Interviewer: The target is OBP17, an odorant-binding protein from the gall midge group Cecidomyiini. Its site sets greasy helix side chains among arginines and lysines, with some acids and polar groups nearby. So a binder has to bury oily surface and answer positive charge at once. Here are the two chains.
Target, OBP17: MNGMKGLLIFAVLLNCFNGIYSSLSVEELTQMMTSFRVQCQAQTGASDDLIDGINVGQFPRDQNLMCYINCLLTMMRMIRKGKFNSELAVKNINMFLPEFMREEWLRGVAACKDHGEDIVDQCERIYSKIECFSRNNEHFIFP
Starting nanobody: EVQLVESGGGLVQAGGSLRLSCVASGITEDNPMMAWYRQPPGNERDWVATIIGGLTFYADSVKGRFTVSRDNAKNTLYLQMNSLEPEDTATYYCWDFENDIWGQGTLVTVSS

In silico complex, binder last:
């Protein structure tokens, strides 16, 4: 799947959820997610092909890709003091995802929040959680 | 305890400029996700601008006229508003994502 298509689908899904804290248009959401991707790709060197492969279940142990995922979650404020923060992740899901997706995504967070905690490298640890989440969520879409 | 206090609102003529400040206390993150929202009289609260890790994002209605910035040393979020229009009249609120905390707001009135 093209990375731009994945970003567009993600932005469209977020736009279907109008909480009191978000009234962004699809275009505004797409710009934000594109900016995160561009910044994290520049910072880590992850290729478009590797990033796009995540949305079709491909999780190779590429350090650039692993650190790209860590960068993305950091930009989205799901990482606090170098560690995944499930409370912030739950807040993100409840604020931005459509109601029909929330229960499944919340279960995925609960199933995977402690996955890989013995892994020393932060990028690898965060990446293992996202891989776990992707296998515990049928409607997984990654920007 | 996280607290946000907005200031800098007031009455300004159309075409004028104004700078809003939001002083944050209790935020320990180096690059918090923070935003400005505004609520026009009798209307819902609308998103204006967001700053995340040095990146800035703007609503289409204010792009090119407003600039959001943050001074990490002073723990202060700014909104520089130029070329103000009567439609910019609103109470402006500062928001912190991680703590879901709002300030009390500062009123901006733009007269024609």

Interviewer: How does that nanobody approach the problem?

Designer: Everything here is computed, poses and outcomes alike: a model's interface score ranks the designs, and nothing is measured. Numbering simply runs along each chain. In the starting model, the binder's I52, L55 and F57 in CDR2 and F97 in CDR3 cover greasy target surface, including F36, M75 and M95. The binder's E29 and E98 form salt bridges with the target's arginines, E29 with R80 and E98 with both R77 and R80.

Interviewer: Take I52R in CDR2 with E98M in CDR3. One greasy residue becomes positive, and one acid becomes greasy. What happens?

Designer: Predicted binding is much weaker, so the template stays as it is. I52 touches target F36, while E98 bridges R77 and R80 and lies against L88. The model can't place the variant reliably, so its new contacts are unknown. A likely reason is charge: the pair adds a positive group and removes a negative one beside two arginines. The two effects can't be separated.

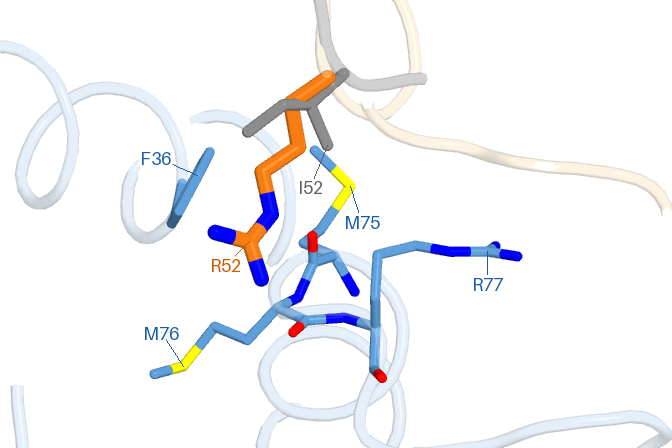
I52R, with the old side chain in gray, the new one in orange and target residues F36, M75, M76 and R77 in blue. Only one of the repeated predictions is pictured each time, with dashes for its possible hydrogen bonds; some don't hold up in repeat predictions, and the text doesn't count them.

Interviewer: Now I52W, together with N99D in CDR3?

Designer: Stronger predicted binding, and both mutations enter the template. I52 touches only F36; W52 reaches M32, F36, M76, R77 and F96, and its side chain hydrogen-bonds to the backbone of M75. N99 has only slight contact with R80 and K91, whereas D99 forms a salt bridge with R80. Larger aromatic surface and an added negative charge both plausibly help, but the pose also shifts and the shares are unknown.

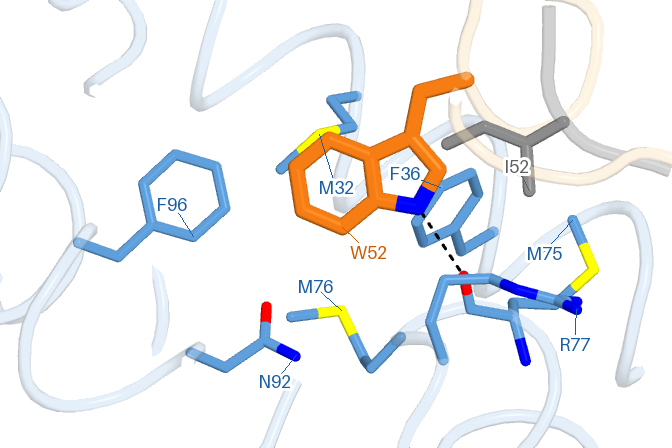
I52W beside target residues M32, F36, M75, M76, R77, N92 and F96.

Interviewer: Position 52 again, this time alone: W52S, a small polar side chain for a large aromatic one.

Designer: Predicted binding becomes much weaker, and the template keeps W52. The tryptophan's broad contact and its bond to M75 can't be traced in the variant, which has no dependable pose. Serine is probably too small to cover that greasy surface.

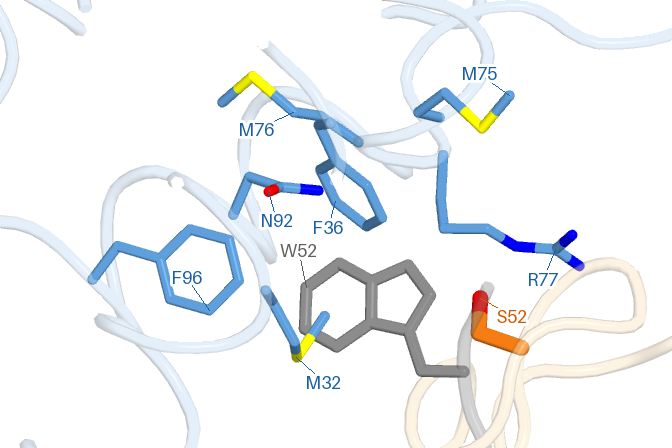
W52S beside target residues M32, F36, M75, M76, R77, N92 and F96.

Interviewer: And F97G, which strips a CDR3 residue of its side chain?

Designer: Much weaker, by prediction, so F97 stays. Its ring lies against target R77, L88, K91, N92 and M95, and its backbone hydrogen-bonds to K91. With glycine the model loses confidence in the whole arrangement. The likely cost is the buried aromatic surface, which glycine can't replace.

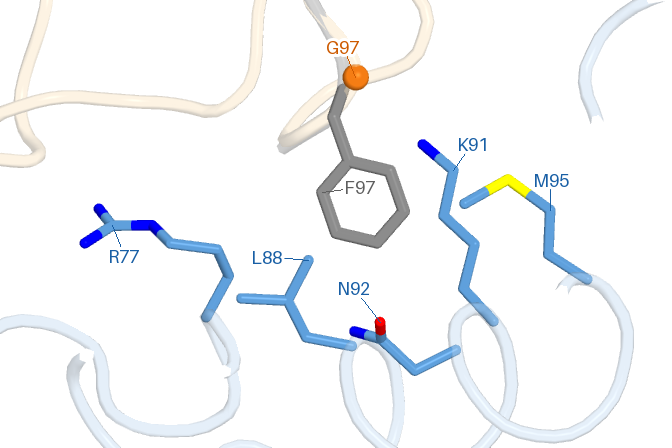
F97G laid onto the earlier pose, with target residues R77, L88, K91, N92 and M95.

Interviewer: What if both phenylalanines turn into smaller greasy residues, F57L in CDR2 and F97I in CDR3?

Designer: The template doesn't change, because predicted binding is much weaker. L57 keeps L24 and E28 but loses M32. I97 keeps the backbone bond to K91, yet its side chain now meets only M95 and F96. Greasiness survives while aromatic surface shrinks, which may be the problem. The pair doesn't show which loss matters more.

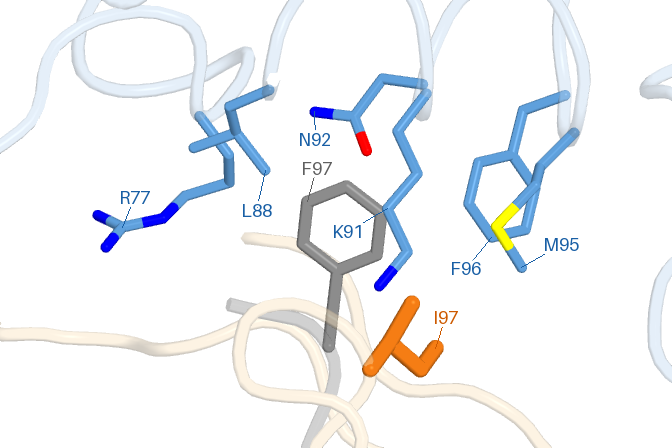
F97I beside target residues R77, L88, K91, N92, M95 and F96.

Interviewer: Next, T28V and P32E in CDR1. The second brings in a negative charge.

Designer: Predicted binding is weaker, so neither is adopted. T28 is only marginally near K81, and V28 has no steady contact. P32 sits at the edge of R77, and E32 makes fuller contact with it; E98 even gains a salt bridge with R80. These contacts don't explain the decline.

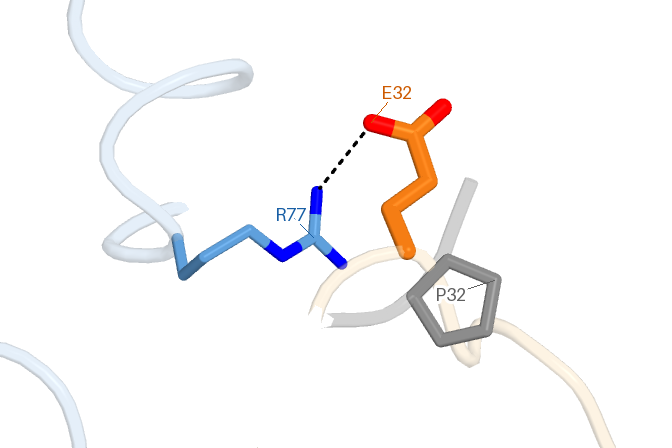
P32E beside target residue R77.

Interviewer: D30I, also in CDR1, swaps an acid for a greasy residue. How does it do?

Designer: The model expects weaker binding, and D30 remains. The aspartate has only a slight contact with R77, and I30 has no steady one. Losing a negative charge near an arginine may contribute, although P32 and M33 both move onto R77 in the variant.

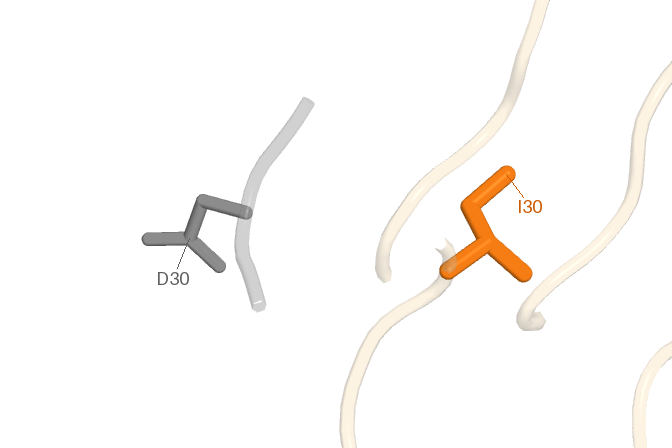
D30I, with the old binder laid onto the new pose and no target residue close enough to be drawn.

Interviewer: Then two modest-looking changes: F57Y adds a hydroxyl, and D99E lengthens an acid.

Designer: Together they make predicted binding much weaker, so the template holds. F57 rests on L24, E28 and M32, while D99 bridges R80. No reliable pose shows what Y57 or E99 does. The extra polarity or the extra length could be at fault, and this pair can't say which.

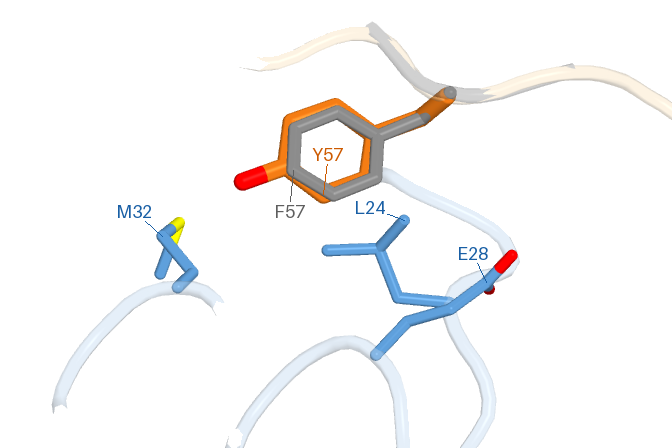
F57Y laid onto the earlier pose, with target residues L24, E28 and M32.

Interviewer: G53N with F57I, both in CDR2?

Designer: Again much weaker in prediction, and both original residues stay. G53 only grazes F36, Q39 and M75; F57 has its contacts with L24, E28 and M32. The variant's placement is too uncertain to read. Isoleucine lacks the flat aromatic ring, one possible reason, but N53 could share the blame.

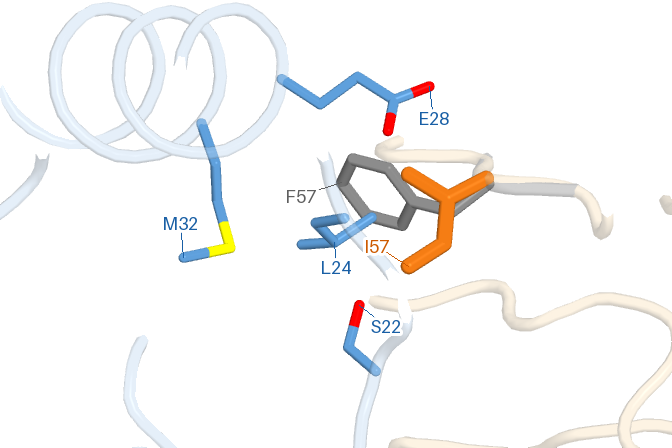
F57I laid onto the earlier pose, with target residues S22, L24, E28 and M32.

Interviewer: Back to CDR1 with E29D, a shorter acid, and A35L, a larger greasy side chain.

Designer: Predicted binding is stronger, and the template takes both. E29 is only loosely near R77, R80 and K81, while D29 forms a salt bridge with R77. A35 touches nothing on the target, whereas L35 reaches F96. Better-placed charge and added greasy contact both fit the gain, with no way to divide the credit.

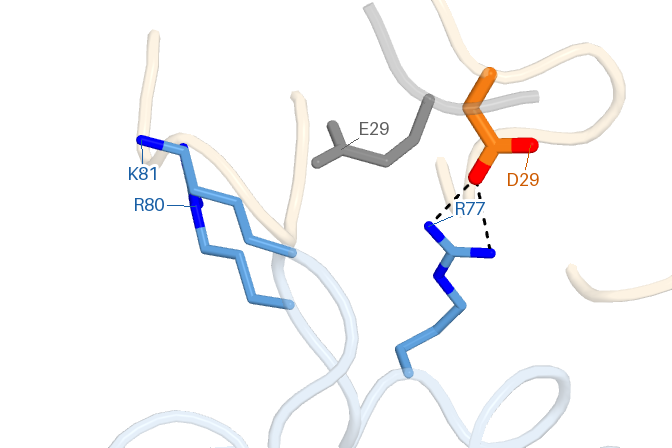
E29D beside target residues R77, R80 and K81.

Interviewer: F57N, now by itself. It's polar and not aromatic.

Designer: Much weaker predicted binding, so F57 stays. In the current template it covers L24 and E28, and with asparagine the model finds no trustworthy pose. A polar amide is probably a poor substitute for a greasy ring here.

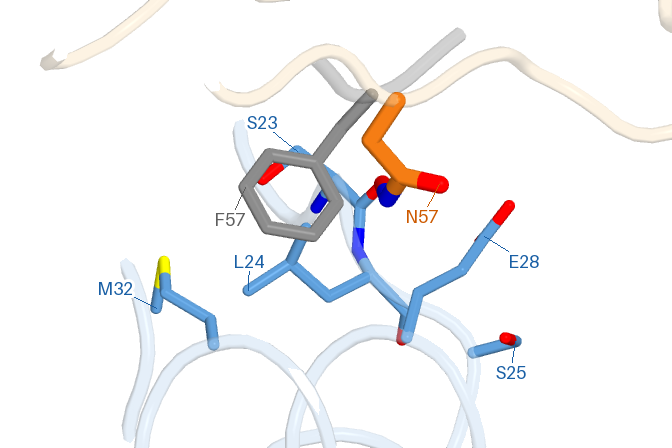
F57N beside target residues S23, L24, S25, E28 and M32.

Interviewer: And G53N without a partner?

Designer: Predicted binding is essentially unchanged, so the template keeps glycine. G53 offers a backbone hydrogen bond to Q39. N53 instead touches F36 and M75, and its side chain bonds to the backbone of M75. Meanwhile D29 loses its salt bridge with R77, so gains and losses may cancel.

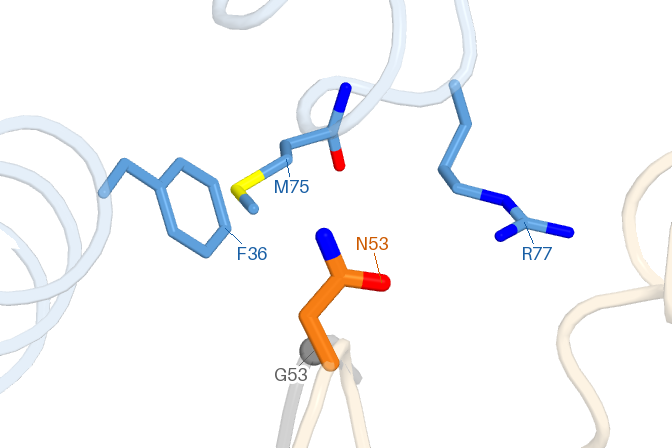
G53N beside target residues F36, M75 and R77.

Interviewer: What about replacing two neighboring CDR3 acids with aromatics, E98W and D99Y?

Designer: That leaves predicted binding much weaker, and both acids remain. E98 bridges R77, lies against L88 and uses its backbone to bond with R80; D99 bridges R80. The variant has no dependable pose. Removing two negative charges facing arginines is the likeliest cost, though the pair doesn't rank them.

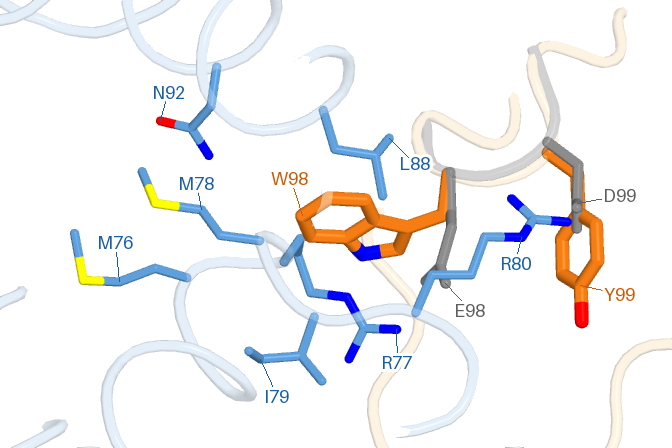
E98W and D99Y laid onto the earlier pose, with target residues M76, R77, M78, I79, R80, L88 and N92.

Interviewer: G53R puts a long, positive side chain in CDR2. Does the site accept it?

Designer: No, predicted binding is much weaker and G53 stays. The glycine's backbone bond to Q39 can't be followed, since the model doesn't settle on a pose. Asparagine is tolerated here, so arginine's greater length or its positive charge is the probable trouble.

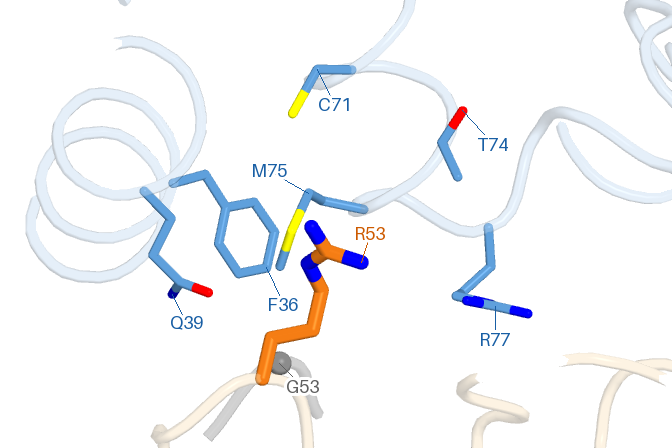
G53R laid onto the earlier pose, with target residues F36, Q39, C71, T74, M75 and R77.

Interviewer: M33L in CDR1 exchanges one greasy side chain for another.

Designer: Stronger predicted binding, so L33 joins the template. Both residues touch R77 and F96, so the direct contacts don't explain the gain. Elsewhere, N31 gains a backbone bond to R77, F57 regains M32 and E98 also lies against R77, while W52 loses N92.

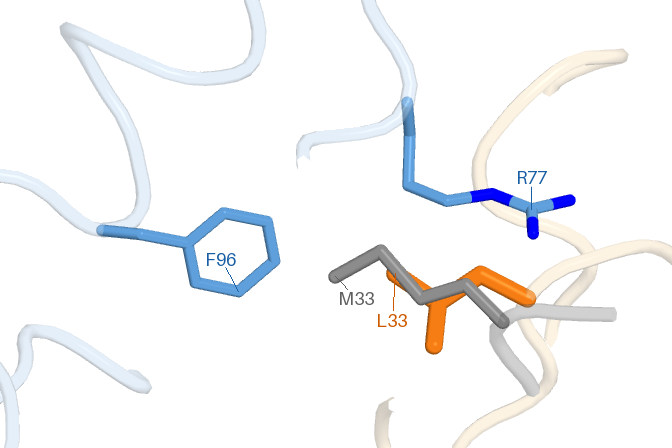
M33L beside target residues R77 and F96.

Interviewer: T50S, a small trim in CDR2?

Designer: It makes no real difference to predicted binding, and T50 stays. Neither side chain has a steady target contact, which fits the flat result.

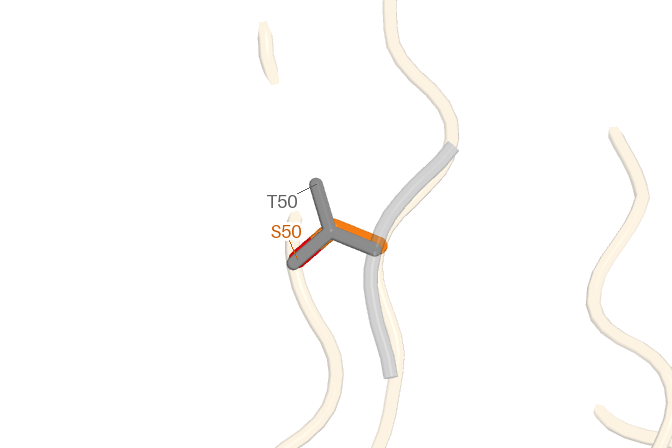
T50S, with no target residue close enough to be drawn.

Interviewer: And G54D, which adds an acid in CDR2?

Designer: Predicted binding is stronger, and D54 enters the template. G54 has no steady contact, and D54 merely comes near Q39, so the mutation itself explains little. Around it, D60 gains contact and a backbone bond with G19, and W52 regains N92. In exchange, G53 loses its bond to Q39, F57 loses M32 and Y37 loses I20.

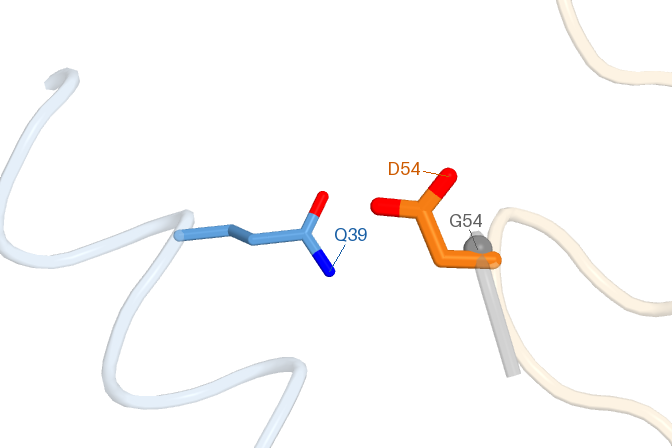
G54D beside target residue Q39.

Interviewer: Which design stands as the best?

Designer: This one, carrying E29D, M33L, A35L, I52W, G54D and N99D. Its predicted binding is far stronger than the starting nanobody's, and the model is confident of its pose. Whether it really binds is unknown.
Best design: EVQLVESGGGLVQAGGSLRLSCVASGITDDNPLMLWYRQPPGNERDWVATIWGDLTFYADSVKGRFTVSRDNAKNTLYLQMNSLEPEDTATYYCWDFEDDIWGQGTLVTVSS

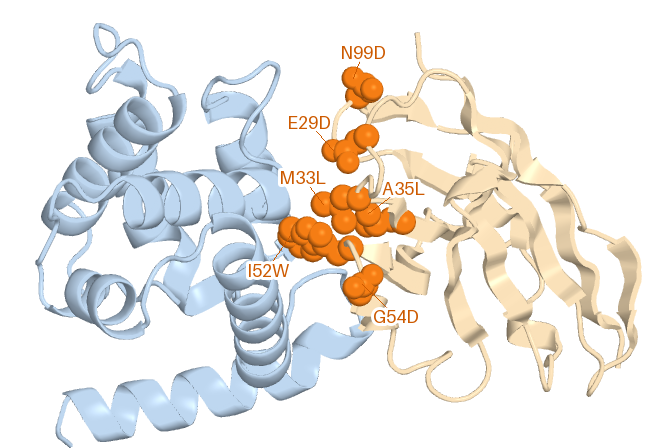
The whole complex, with OBP17 in pale blue, the nanobody in pale orange and the side chains that differ from the start as orange spheres.

Interviewer: So what does this target want from a binder?

Designer: The predictions favor large aromatic side chains at the greasy center. W52 covers M32, F36, M76 and F96, and serine fails there. F97 spans R77 to F96, and glycine fails. F57 sits on L24 and E28; asparagine fails alone, while leucine, isoleucine and tyrosine fail only in pairs, so their verdicts are less certain.

Around that center, they favor acids facing the arginines: D29 and E98 toward R77, D99 toward R80. That evidence comes from paired mutations, so no single acid's worth is settled. More acid isn't automatically better, since P32E, paired with T28V, does worse. Leucine suits positions 33 and 35, though L35 arrives alongside D29.

As for what to avoid, the predictions speak against arginine at 53, where glycine and asparagine score alike, and against isoleucine at 30. Aspartate at 54 is favored, for reasons the contacts leave open.